# Fitting a nanobody to a DUF4158 protein

The target, a DUF4158 domain-containing protein from an unclassified Thermoactinomyces: MSPAQAFIHRKELERVYKPSGEEVRFVYELTRGPKSLLSAMILLKTSQRLGYFPKLEEVPAQIVDYIRDRMKLPLLLL

The starting nanobody: EVQLVESGGGLVQAGGSLRLSCVASGITSNLLAMAWYRQPPGNERDWVATILGDLTRYADSVKGRFTVSRDNAKNTLYLQMNSLEPEDTATYYCWDHNRRIWGQGTLVTVSS

The target's site is largely helical, with a hydrophobic patch (Phe26, Leu30, Ala40, Leu43, Leu44 and the loop residue Phe53) accompanied by acidic Glu22 and Glu29. All three nanobody binding loops, CDR1 to CDR3, reach it. Numbering is sequential along each chain, without an antibody scheme.

Every structure and binding outcome here is computed, not measured. Each round modifies the baseline, the best design so far, and is compared with it.

## The acidic residues and the hydrophobic patch

Round 1. What do R57K in CDR2 and H97T in CDR3 do?

Prediction: Computed binding goes down sharply. In the baseline, Arg57 hydrogen-bonds to the backbone of target Glu29, and His97 to target Glu22. The shorter replacements may not reach, though the variant has no reliable pose to check.

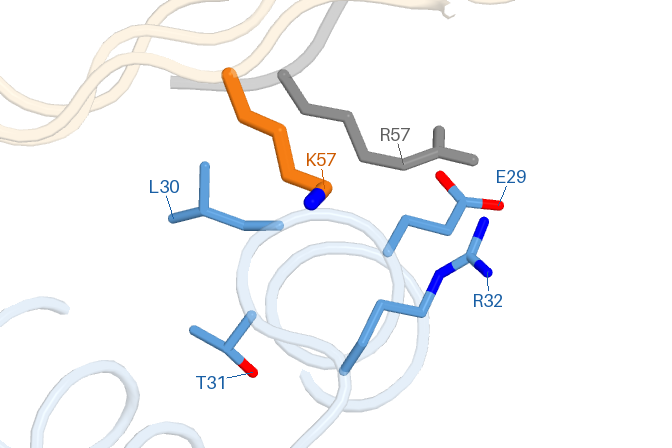
R57K near target Glu29 and Leu30, with the old side chain gray, the new orange and the target blue. Dashes in these pictures mark polar contacts in a single prediction; the discussion ignores those that don't recur across predictions.

Round 2. How does the nanobody respond to two glycines, L32G in CDR1 and R57G?

Prediction: It underperforms in silico. Its Leu32 normally rests against target Ser47, Gly51 and Phe53, and its Arg57 against Glu29 and Leu30. Glycine removes both side chains and may loosen the loops.

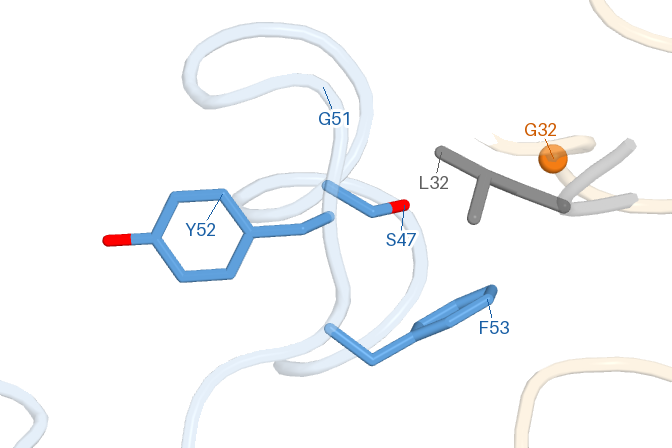
L32G beside target Ser47, Gly51 and Phe53.

Round 3. What if three leucines change, through L32Y, L52I and L55M?

Prediction: Predicted binding is much weaker. CDR2's Leu52 nestles among target Leu30, Ala40, Leu44 and Phe53, with binder Leu55 sharing the first two. The replacements remain largely hydrophobic, suggesting that shape matters too.

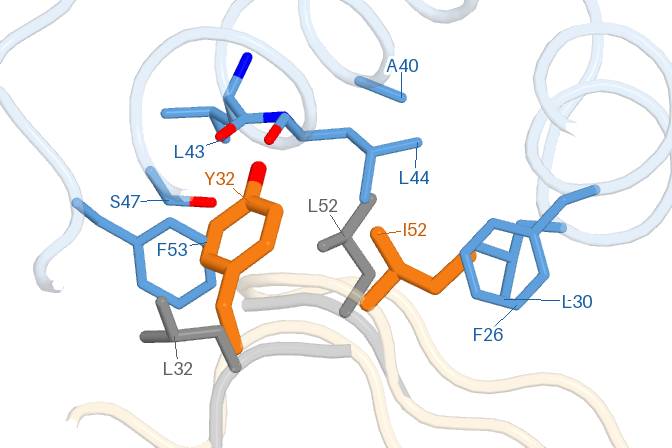
L52I and L32Y overlaid on the baseline pose, near target Leu30, Leu44 and Phe53.

Round 4. Where do L32M and H97V lead?

Prediction: Computed binding is about level, and the baseline stays. Binder Met32 keeps only target Phe53, while Val97 gives up the Glu22 hydrogen bond but touches target Glu23 and Phe26. Elsewhere, binder Asn30 loses its hydrogen bond and Tyr37 gains one to target Glu29, so gains may offset losses.

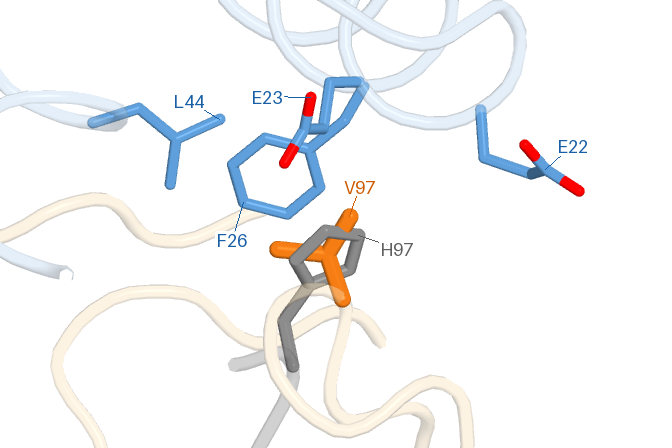
H97V near target Glu22, Glu23 and Phe26.

Round 5. What about two CDR2 valines, G53V and R57V?

Prediction: The pair is predicted to be very harmful. Binder Gly53 only grazes target Phe53. A branched residue there might strain the loop, while valine at 57 cannot supply arginine's side-chain hydrogen bond.

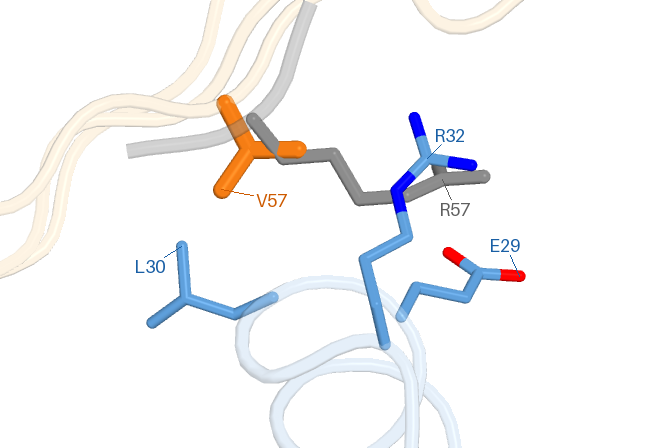
R57V beside target Glu29 and Leu30.

Round 6. How do L52F and, in CDR3, N98F fare?

Prediction: They underperform badly in silico. Binder Leu52 is already closely surrounded, and Asn98 hydrogen-bonds to target Gln48. Crowding or the lost bond could be responsible, but no dependable pose emerges to distinguish them.

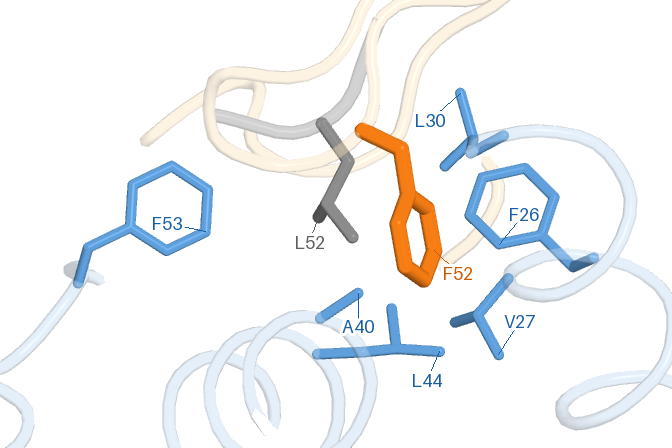
L52F overlaid on the baseline pose, among target Phe26, Leu30, Ala40 and Leu44.

## Around target Gly51 and Leu30

Round 7. What happens with L32A and R57K?

Prediction: Computed binding falls steeply. Alanine probably cannot cover target Ser47, Gly51 and Phe53 as leucine does. Lysine preserves arginine's charge but lacks its flat, hydrogen-bonding head, which may matter at target Glu29.

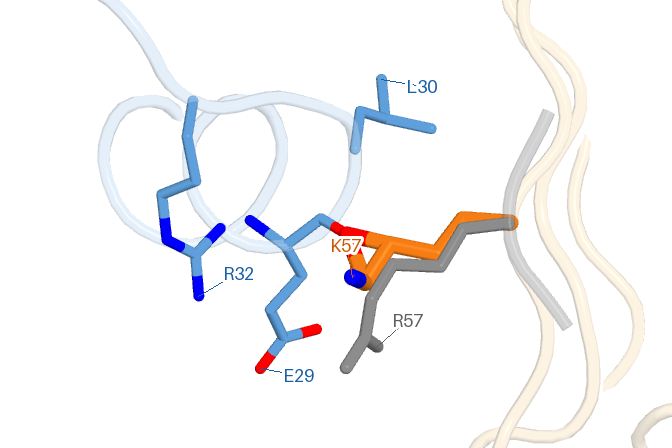
R57K near target Glu29, Leu30 and Arg32.

Round 8. And L32M paired with R57Y?

Prediction: This is predicted to diminish binding greatly. Binder Met32 is tolerated in round 4, so suspicion falls on the rigid tyrosine replacing arginine against target Glu29 and Leu30, although neither substitution is tested alone.

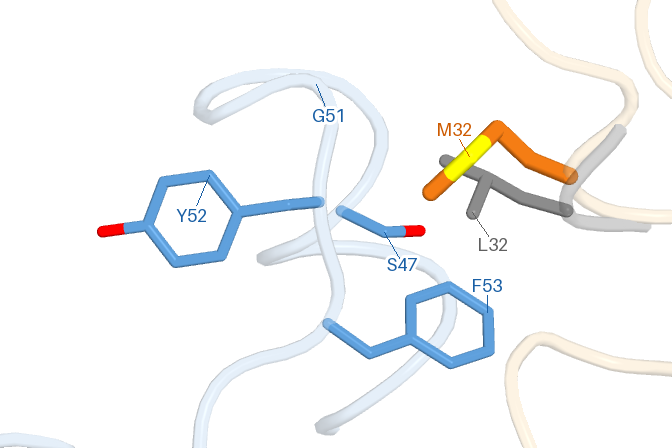
L32M beside target Ser47, Gly51 and Phe53.

Round 9. What comes of L32V, L55F and R57T?

Prediction: Modelled binding is far weaker. Valine and threonine shorten side chains that reach target Phe53 and Glu29, respectively. Phenylalanine adds bulk where binder Leu55 meets target Leu30 and Ala40. Any of these could spoil the fit.

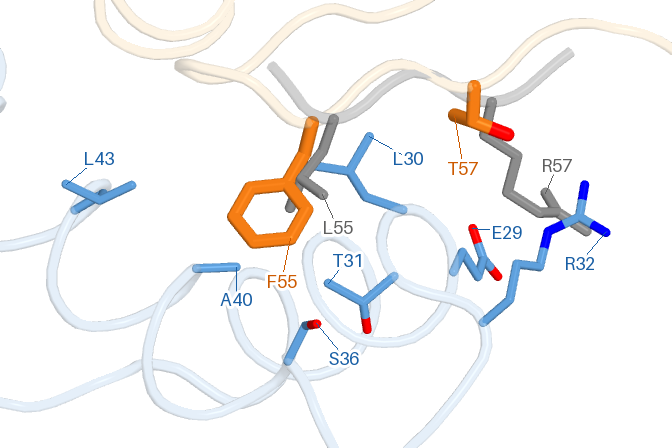
L55F and R57T near target Glu29, Leu30 and Ala40.

Round 10. How do the ring-bearing substitutions L32W, T56W and N98H compare?

Prediction: They are predicted to be strongly harmful. Tryptophan may be too large for binder Leu32's place against target Gly51, and histidine may miss target Gln48. CDR2's Thr56 hardly reaches target Leu30, so its contacts explain little.

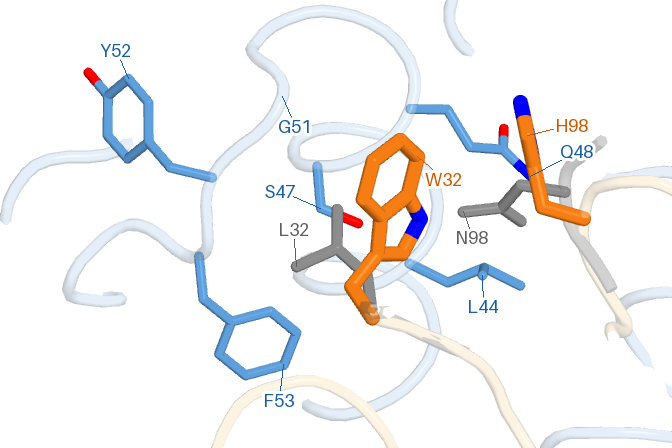
L32W and N98H near target Gln48, Gly51 and Phe53.

## Around target Phe26 and Phe53

Round 11. What do A33L, G53M and L55S do together?

Prediction: Computed binding goes far down. CDR1's Ala33 sits against target Phe26, perhaps without room for leucine, while small, polar serine is a poor stand-in for binder Leu55. Methionine's role is unclear without a trustworthy pose.

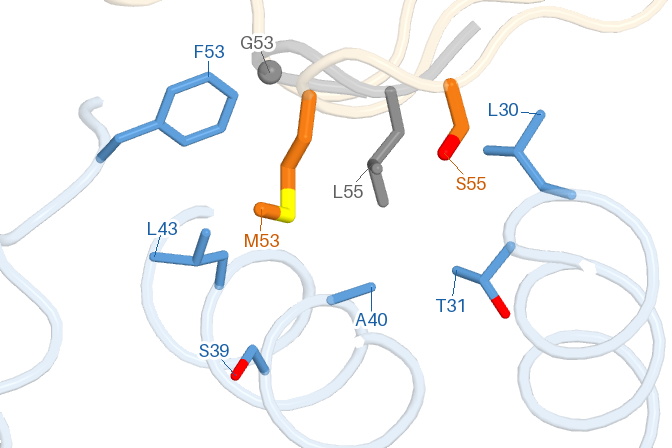
L55S and G53M near target Leu30, Ala40 and Phe53.

Round 12. What about one substitution per loop: N30L, G53Y and H97K?

Prediction: The trio is predicted to boost binding greatly and becomes the baseline. Binder Tyr53 lays a ring against target Leu43 and Phe53, where glycine offers almost nothing. Binder Lys97 replaces a hydrogen bond to target Glu22 with a salt bridge while still touching Phe26. Binder Leu30 trades asparagine's bond to the target Gly51 backbone for contact with target Tyr52. Broader hydrophobic coverage and charge pairing plausibly both contribute, but the credit cannot be divided.

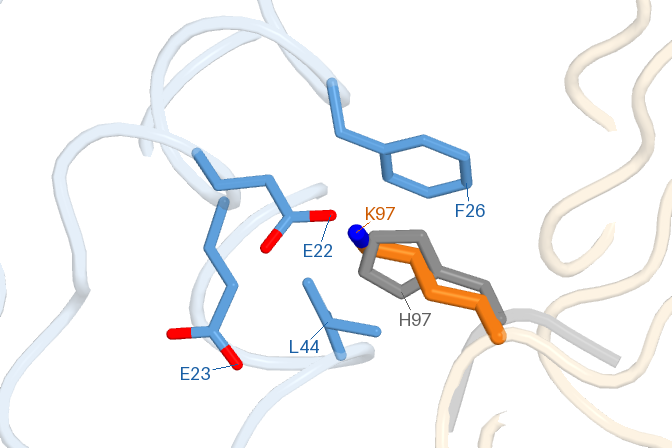
H97K near target Glu22 and Phe26.

Round 13. How does CDR3 respond to N98F and R100K?

Prediction: Predicted binding is stronger, and both substitutions carry forward. Binder Phe98 leaves target Gln48 and settles against Glu22, Glu23, Phe26 and Leu44, while binder Lys100 keeps arginine's salt bridge to Glu22. Burying the ring may outweigh the lost hydrogen bond. This also casts suspicion on L52F in round 6, although the baseline differs.

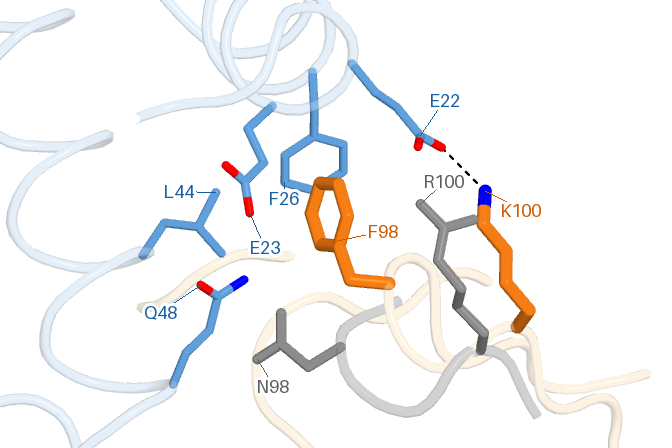
N98F and R100K near target Glu22, Phe26, Leu44 and Gln48.

Round 14. What if leucine and phenylalanine swap places, as L32F and F98L?

Prediction: The swap underperforms severely in silico. Leucine may cover target Phe26 and Leu44 less fully than the ring does, while phenylalanine at binder position 32 may crowd target Ser47 and Gly51.

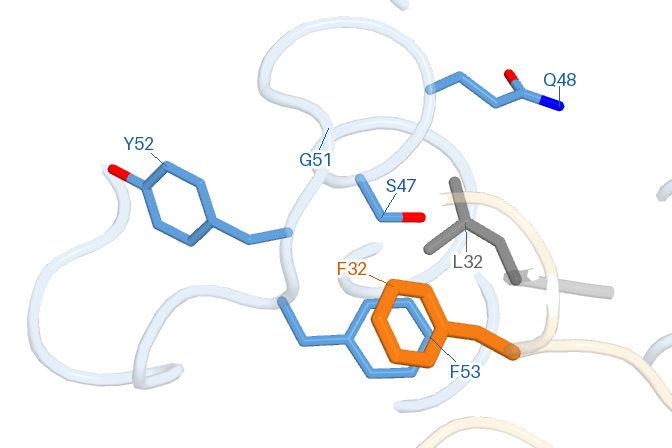
L32F beside target Ser47, Gly51 and Phe53.

Round 15. What follows from A33V and L52Y?

Prediction: Computed binding drops a long way. Binder Ala33 and Leu52 both touch target Phe26 in this baseline. Enlarging them may overfill that space and push a hydroxyl into hydrophobic surroundings.

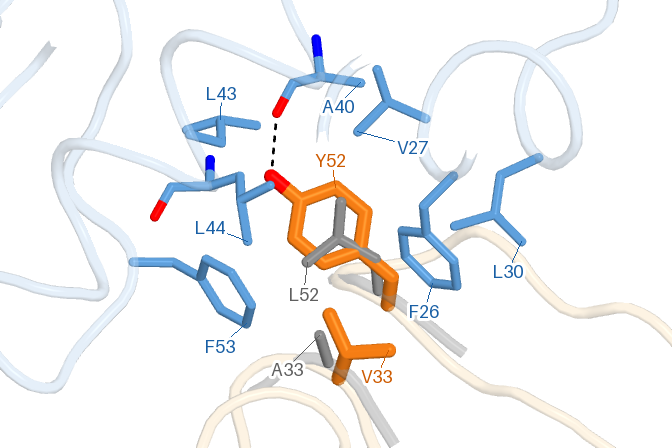
L52Y and A33V among target Phe26, Leu30 and Leu44.

Round 16. How do Y53F and R57S fare?

Prediction: Expected binding is much weaker. Phenylalanine retains the ring that meets target Leu43 and Phe53, whereas serine probably cannot reach target Glu29. That points toward R57S, though the missing tyrosine hydroxyl could also matter.

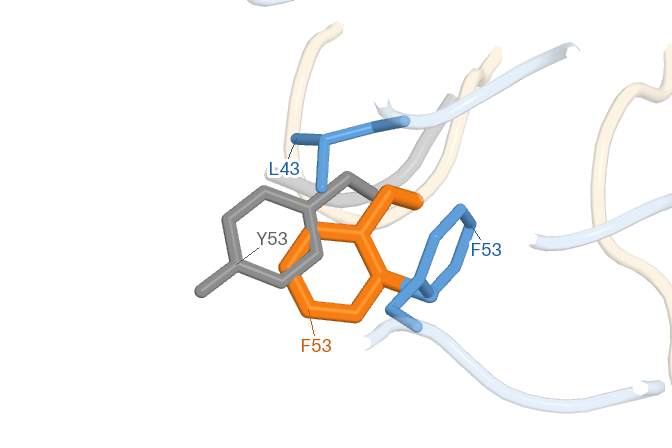
Binder Y53F beside target Leu43 and Phe53.

## The whole interface

The best design comes from round 13. It carries N30L, G53Y, H97K, N98F and R100K, has a confidently modelled interface, and far outperforms the start in silico.

Its sequence: EVQLVESGGGLVQAGGSLRLSCVASGITSLLLAMAWYRQPPGNERDWVATILYDLTRYADSVKGRFTVSRDNAKNTLYLQMNSLEPEDTATYYCWDKFRKIWGQGTLVTVSS

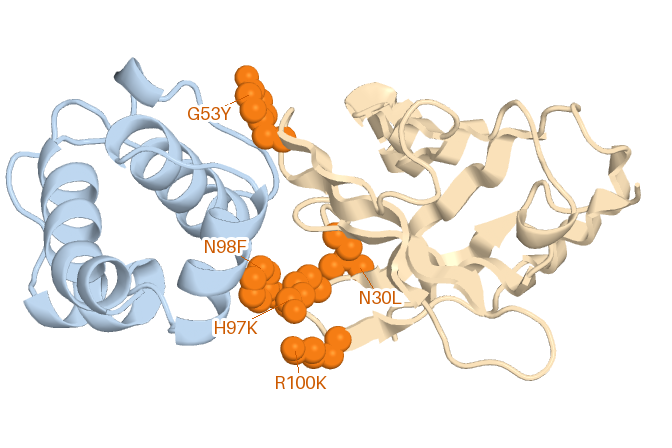
The final complex, with the target pale blue, the nanobody pale orange and its substituted side chains as orange spheres.

The predictions favor closely fitted hydrophobic side chains on the binder: Leu52 amid the target's patch, Leu32 against target Phe53, small Ala33 against Phe26, and Thr50 and Leu55 against Leu30. Aromatic rings appear to suit binder positions 53 and 98, extending coverage over target Leu43 and Phe26.

They also favor long, basic side chains at the acidic residues, with binder Lys97 and Lys100 pairing with target Glu22 and Arg57 holding the Glu29 backbone. They argue against replacing Arg57, Leu52 or Leu55, enlarging Ala33, or making position 32 small or aromatic. Every such variant has weaker computed binding, though each also carries other substitutions.